The target was cytidine deaminase from the Terrabacteria group.

Target sequence: MSGHLDEALIAVAQRAREHAYAPYSGYAVGAAVRTRSGRVFTGCNVENASYGATVCAERVALWKAVSEGERDFEAIAVVTLNGGSPCGPCRQVMAEFAPDMRVIIADVHGNARVTTVRELLPDRFKPEDVMGEEM

Starting minibinder sequence: DEREMLRPRVKYLINKTKEAFKDGHYEEGRAFAEILIKVLRENGYSEELIDRIKSALKSKHASPEEILALLRQ

Computed backbone of the complex, before any changes:
Amino acid sequence: MSGHLDEALIAVAQRAREHAYAPYSGYAVGAAVRTRSGRVFTGCNVENASYGATVCAERVALWKAVSEGERDFEAIAVVTLNGGSPCGPCRQVMAEFAPDMRVIIADVHGNARVTTVRELLPDRFKPEDVMGEEM
Amino acid sequence: DEREMLRPRVKYLINKTKEAFKDGHYEEGRAFAEILIKVLRENGYSEELIDRIKSALKSKHASPEEILALLRQ
């Protein structure tokens, strides 16, 4: 059951990614959220020169769904070039509405992994771990 | 044109990186830092200056404005 639905949701997210406005980072993201009622809402990232005004794809998709009265979410697919995880603010927004929602993280090559919003909340890497040891 | 976009791109990436590290979103910060480093290399910045930028990005004390100032030298 989930395999067909997950692949369909990834495909929708991948099409949404084509509309990304990312002239600053060049990192295009597409998202598609499926509600428990069976509706699908899409989003892409929209960057701004004022970096705090950037909105991630996941937030666009979720906020569209919430603005139409949806509160129950089953899964969200997030598609990027390399399969990167949702950003911190996106994790917080997802946790507000759906801590147990399945998160499908996919790249543009068909590779995907599944986790949950609850598992994503901690970011386990620190600056020194990411960019090598401090010195 | 390309040169006109370089400064806003670099400013954006520095700010996003520092914001992410400040908020504890280290995977996100790393991703933006890697993009920033690639942009700097593609635009002819020396590896010595890039290393200084990497160190400043990791530092709790270096502001985005101070990091941008390194690139104006």
């Amino acid at each position: 059951m989930s395999g067909h639905l997950d692949e369909a949701l990834i495909a929708v997210a991948q099409r949404a990614r084509e509309h990304a406005y990312a002239p600053y980072s060049g990192y295009a993201v597409g998202a598609a959220v499926r509600t428990r009622s069976g509706r699908v809402f899409t989003g892409c990232n929209v960057e701004n020169a004022s970096y705090g005004a950037t909105v991630c794809a996941e937030r666009v998709a979720l906020w569209k769904a919430v603005s139409e009265g949806e509160r129950d979410f089953e899964a969200i697919a997030v598609v990027t070039l390399n399969g990167g995880s949702p950003c911190g603010p996106c994790r917080q927004v997802m946790a507000e509405f759906a801590p147990d929602m399945r998160v499908i993280i996919a790249d543009v090559h068909g590779n995907a992994r599944v986790t949950t919003v609850r598992e994503l909340l901690p970011d386990r890497f620190k600056p020194e771990d990411v960019m090598g040891e401090e010195m | 044109d390309e040169r006109e976009m370089l400064r806003p791109r670099v400013k954006y990436l520095i700010n996003k990186t520092k914001e992410a590290f400040k908020d504890g979103h280290y995977e996100e910060g790393r991703a933006f830092a890697e993009i920033l480093i690639k942009v700097l290399r593609e635009n002819g910045y020396s590896e010595e200056l890039i290393d200084r930028i990497k160190s400043a990005l990791k530092s709790k004390h270096a502001s985005p404005e101070e990091i941008l100032a390194l690139l104006r030298q």

All structures and all judgments of binding below came from computation, not from experiment.

## Round 1

Binder Glu28 was mutated to Asn and Ala31 to Ile. Glu28 had rested against target Cys87 and hydrogen-bonded to the Gly88 backbone, while Ala31 had no stable contact.

The variant far outperformed the starting design in silico and became the reference, the design on which further mutations were made. In a shifted pose, Asn28 bonded to the backbone of target Ser85 and Pro86, Ile31 met target Tyr27, and binder Glu19 gained a hydrogen bond to target Tyr51. A neutral amide may suit this stretch of backbone, but its effect could not be separated from that of Ile31.

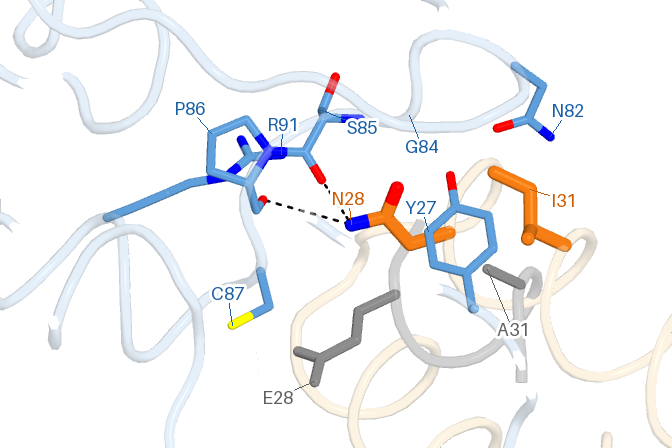
Glu28 to Asn and Ala31 to Ile (old side chains gray, new orange), with target Tyr27, Ser85, Pro86 and Cys87 (blue). Here and below, any dashes link polar atoms that lie close in one sampled model; the description keeps to bonds found in a majority of the models.

## Round 2

Binder Glu19, which touched target Tyr51 and Pro89, was changed to Pro, and Phe32, which lay against target Tyr27, to Ile. The result was far inferior by the score, and no reliable pose emerged. Proline may have disrupted the binder's first helix, although the lost aromatic ring could also have mattered.

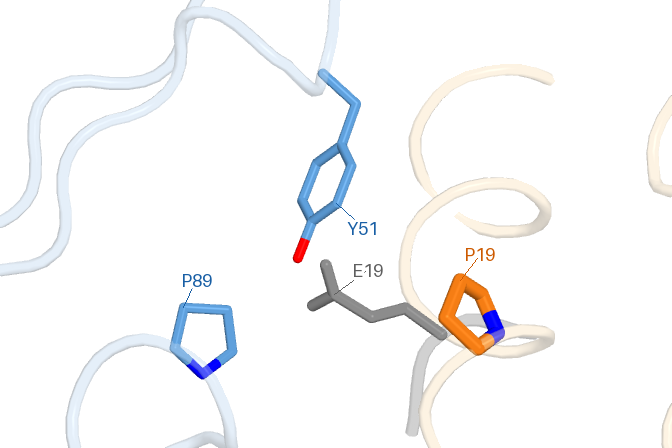
Glu19 to Pro, with target Tyr51 and Pro89.

## Round 3

The mutations were Asn15 to Met, Glu19 to Trp and Phe32 to Gln. The first two residues had contacted target Tyr51, and the third target Tyr27.

This design underperformed the reference by a wide margin in silico. Met15 and Trp19 still reached target Tyr51, but the hydrogen bond to it was gone, and Gln32 only grazed target Ser25 and Tyr27. Added bulk apparently did not compensate for these losses.

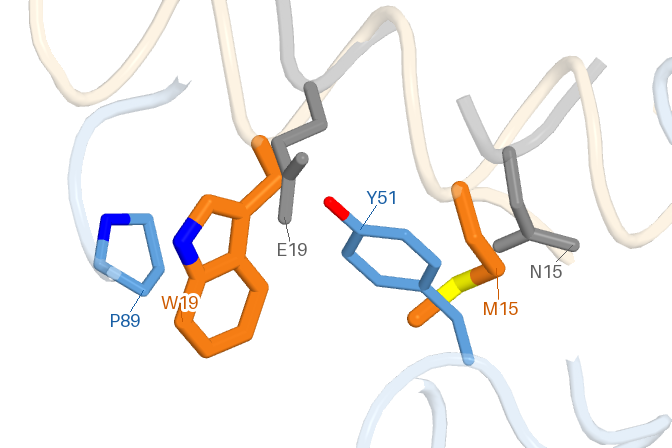
Glu19 to Trp and Asn15 to Met, with target Tyr51 and Pro89.

## Round 4

Binder Glu27 became Ile and Asn28 became Leu. Glu27 had brushed target Ser85 and Arg113, and Asn28 had bonded to the target backbone at Ser85 and Pro86.

By the score, the variant was much inferior. Ile27 found no lasting partner, Leu28 leaned on target Cys87, and binder Glu19 lost its bond to target Tyr51. A leucine side chain cannot form hydrogen bonds, which probably contributed.

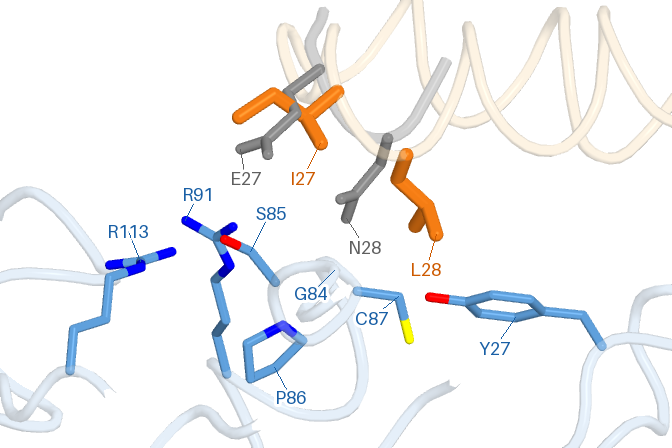
Asn28 to Leu and Glu27 to Ile, with target Ser85, Pro86, Cys87 and Arg113.

## Round 5

This round combined Arg9 to Lys, Asp23 to Asn and Ile35 to Leu. Arg9 had bonded to the backbone of target Tyr24, Asp23 had skimmed target Gly88 and Pro89, and Ile35 had touched target Tyr27. The combination underperformed severely in silico and could not be placed with confidence, leaving no contacts to explain the cost of such conservative changes.

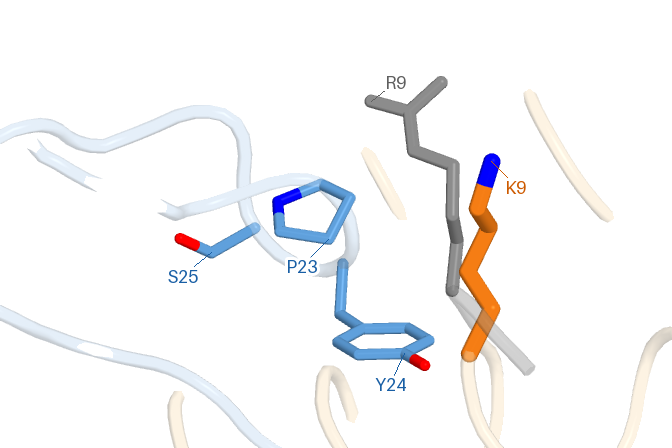
Arg9 to Lys, with target Pro23, Tyr24 and Ser25.

## Round 6

Binder His25, which lay against target Arg91, was mutated to Gln, and Ile35, beside target Tyr27, to Phe.

The pair proved far inferior by the score. Phe35 spread across target Ser25, Gly26 and Tyr27, but Gln25 made only marginal contact, and binder Asn28 lost its bond to target Pro86. A looser fit around the binder's loop may have outweighed the broader reach of Phe35.

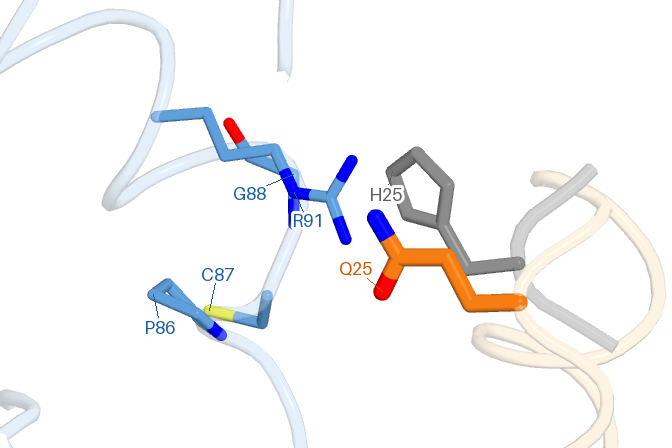
His25 to Gln, with target Pro86, Cys87, Gly88 and Arg91.

## Round 7

The only mutation was Leu13 to Asn, at a first-helix position touching target Ser25. It outperformed the reference in silico and was carried forward. Asn13 kept that contact and added a hydrogen bond to the backbone of target Tyr24, while binder Ile35 now also reached target Ser25. The gain likely came from matching a short polar side chain to accessible loop backbone.

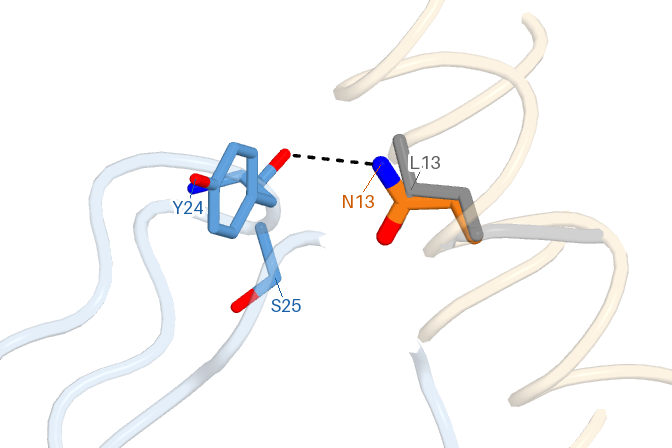
Leu13 to Asn, with target Tyr24 and Ser25 and the old binder laid onto the new pose.

## Round 8

Asn13 to Phe, Asn28 to His and Arg30 to Lys were tested together. The asparagines had bonded to target backbone, Asn13 at Tyr24 and Asn28 at Ser85 and Pro86, whereas Arg30 had no persistent contact. The variant greatly underperformed in silico, with no dependable pose. Replacing both small amides with rings plausibly broke those bonds.

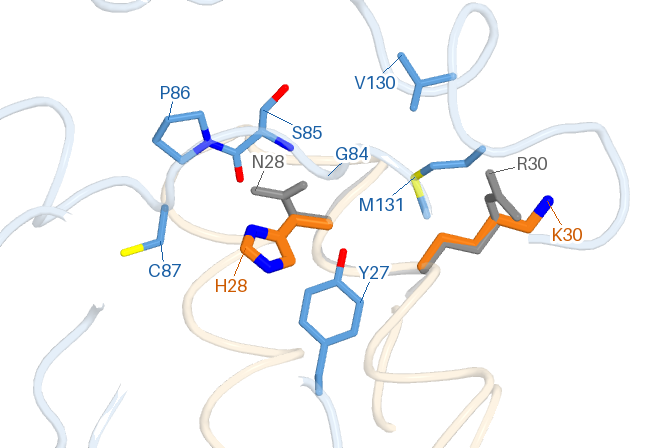
Asn28 to His and Arg30 to Lys, laid onto the earlier pose, with target Ser85, Pro86, Val130 and Met131.

## Round 9

Binder Phe21 was changed to Tyr, Arg30 to Met and Ile31 to Thr. Of these, only Ile31 had a steady partner, target Tyr27.

The design was superior by the score and became the reference. Thr31 stayed against target Tyr27 and added a hydrogen bond to target Asn82, while Tyr21 and Met30 made no stable contact. Threonine, offering both a methyl and a hydroxyl, was the likeliest contributor, though it was not tested alone.

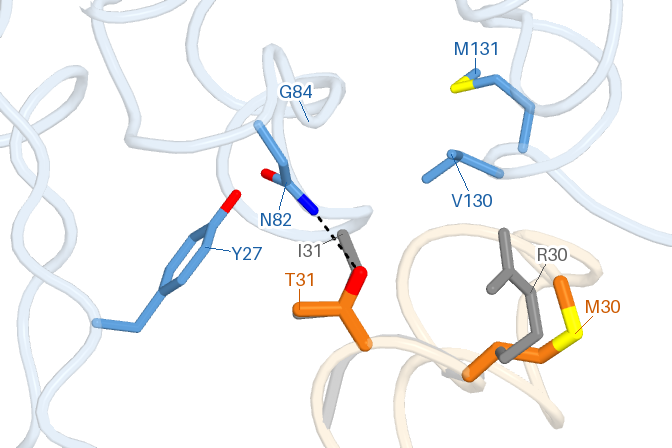
Ile31 to Thr and Arg30 to Met, with target Tyr27, Asn82, Val130 and Met131.

## Round 10

The mutations were Asn13 to Leu, Glu19 to Asp and His25 to Asp. The old residues had hydrogen-bonded to the target's Tyr24 backbone, Tyr51 and Arg91, respectively.

This variant underperformed in silico. Asp19 kept the bond to target Tyr51 but no longer reached Pro89, Leu13 lacked the backbone bond, and Asp25 hardly met target Arg91 despite their opposite charges. Reversing the mutation of round 7 probably explained part of the decline.

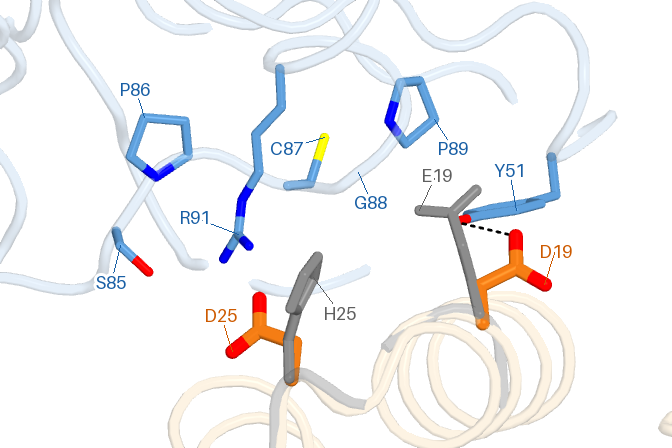
Glu19 to Asp and His25 to Asp, with target Tyr51, Pro89 and Arg91.

## Round 11

Binder Phe32, which covered target Ser25 and Tyr27 from the second helix, was mutated to Gln. That change alone left the design far inferior by the score and without a trustworthy pose. This patch seemed to need a large nonpolar surface, which a flexible amide could not supply.

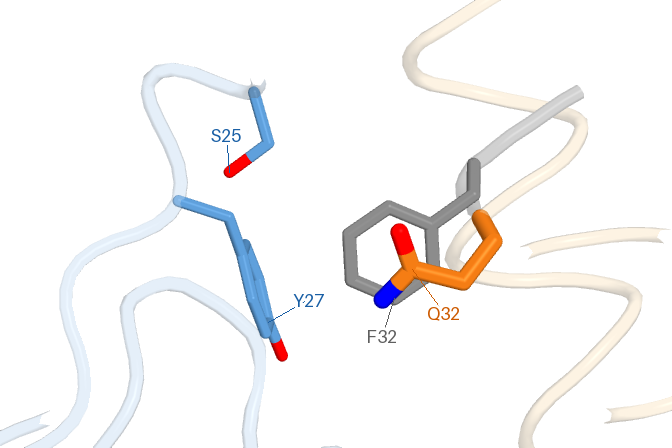
Phe32 to Gln, with target Ser25 and Tyr27.

## Round 12

Tyr12 to Phe, Asn15 to Thr and Glu19 to Ala altered three binder residues around target Tyr51. Tyr12 had also contacted target Tyr24, Ser25, Glu47 and Thr54. In silico, the variant underperformed heavily, and its placement was uncertain. Removing the Tyr12 hydroxyl and the Glu19 carboxylate may have cost polar complementarity, but no one mutation could be blamed.

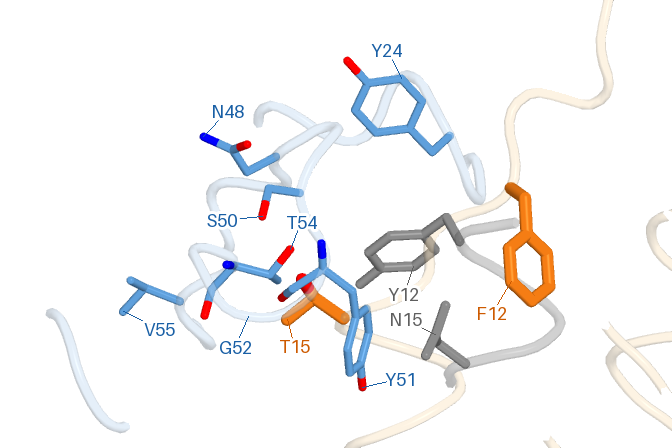
Tyr12 to Phe and Asn15 to Thr, laid onto the earlier pose, with target Tyr24, Tyr51 and Thr54.

## Round 13

Binder Glu19 became Val and His25 became Leu, replacing the hydrogen-bond partners of target Tyr51 and Arg91. The outcome was greatly inferior by the score, with no convincing pose. Neither aliphatic side chain could reproduce those bonds, a likely reason for the loss.

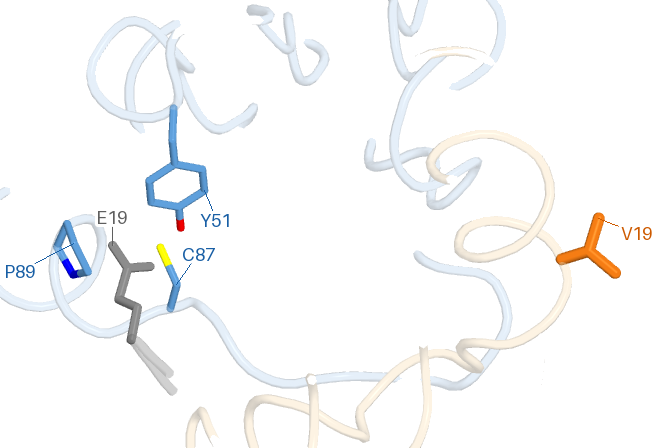
Glu19 to Val, laid onto the earlier pose, with target Tyr51, Cys87 and Pro89.

## Round 14

This round introduced Arg9 to Gly, Phe32 to Gln and Ile35 to Val. Arg9 had lain against target Tyr24, and the other two against target Ser25 and Tyr27. The design underperformed sharply in silico and gave no reliable complex. Gln32 had been enough to do this in round 11, so the roles of Gly9 and Val35 remained unclear.

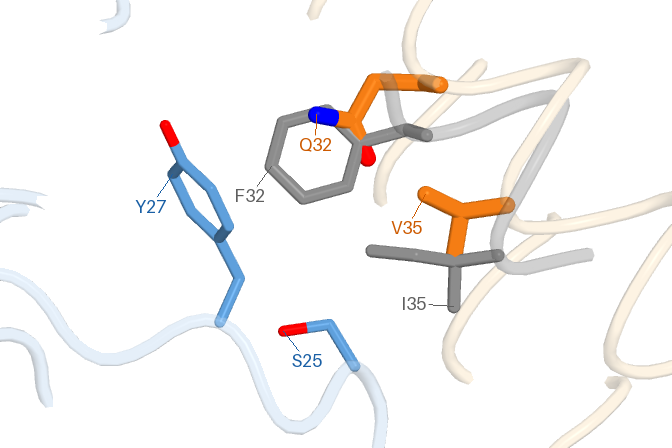
Ile35 to Val and Phe32 to Gln, laid onto the earlier pose, with target Ser25 and Tyr27.

## Round 15

Binder Pro8 was mutated to Lys, Arg9 to Lys and Asn15 to Tyr. The first two had touched target Tyr24, and the third target Tyr51.

The variant outperformed the reference in silico and replaced it. All three positions kept their partners, and Lys8 also reached target Ala49. Removing proline may have steadied the helix, and Tyr15 may have offered target Tyr51 a broader surface, but neither effect was isolated. Lys9, also present in round 5, was evidently tolerated here.

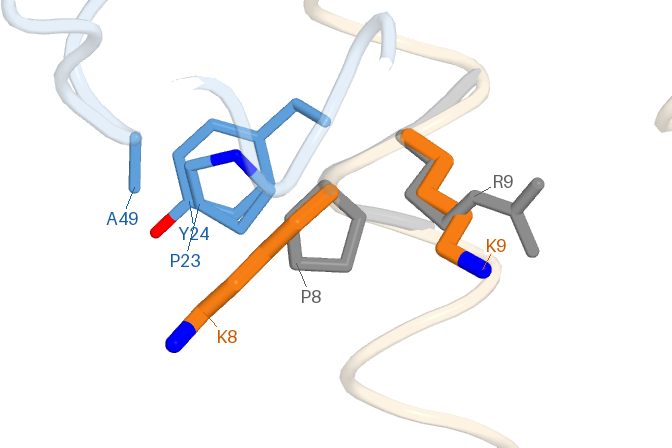
Pro8 to Lys and Arg9 to Lys, with target Pro23, Tyr24 and Ala49 and the old binder laid onto the new pose.

## Round 16

The mutations were Tyr12 to Ile, Asn28 to Leu and Ser59 to Trp. Tyr12 had sat among target Tyr24, Ser25, Glu47, Tyr51 and Thr54, Asn28 had bonded to target Ser85, and Ser59 had lightly touched target Met131. The set was far inferior by the score, and its pose was unresolved. Loss of the central ring, the amide or both was the probable cause.

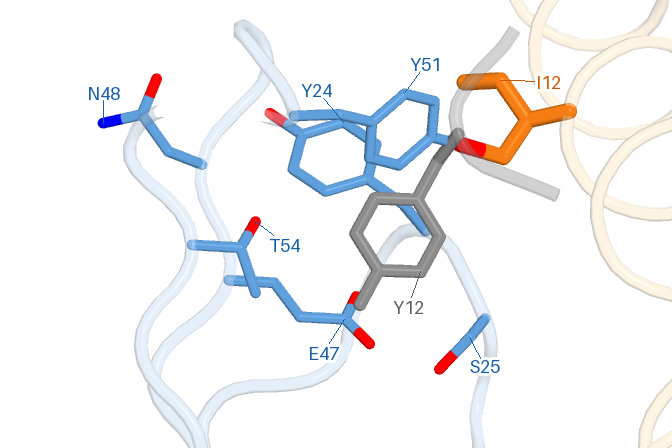
Tyr12 to Ile, with target Tyr24, Ser25, Glu47, Tyr51 and Thr54.

## What the predictions favored

The best design came from round 15 and far outperformed the start in silico. It carried Lys8, Lys9, Asn13, Tyr15, Tyr21, Asn28, Met30 and Thr31.

Final sequence: DEREMLRKKVKYNIYKTKEAYKDGHYENGMTFAEILIKVLRENGYSEELIDRIKSALKSKHASPEEILALLRQ

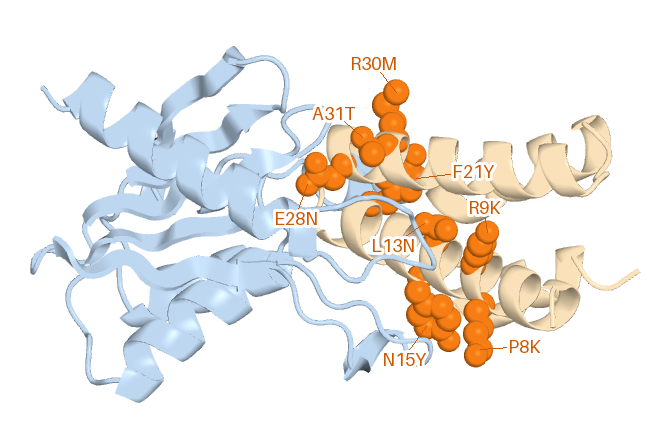
The final complex, with the target pale blue, the binder pale orange and side chains that differ from the start as orange spheres.

The predictions favored aromatic and nonpolar side chains against the target's tyrosines: binder Tyr12 between target Tyr24 and Tyr51, binder Tyr15 on Tyr51, and binder Phe32 and Ile35 over target Ser25 and Tyr27. Around these they favored hydrogen-bonding groups: small amides at binder positions 13 and 28 for target loop backbone, Glu19 for target Tyr51, His25 for target Arg91 and Thr31 for target Asn82.

Only Asn13 and Phe32 were supported by single mutations; the other preferences were inferred from combinations. For predicted binding, the changes to avoid were glutamine at position 32, proline at 19, replacement of Tyr12, and exchange of the hydrogen-bonding residues for nonpolar or bulky ones.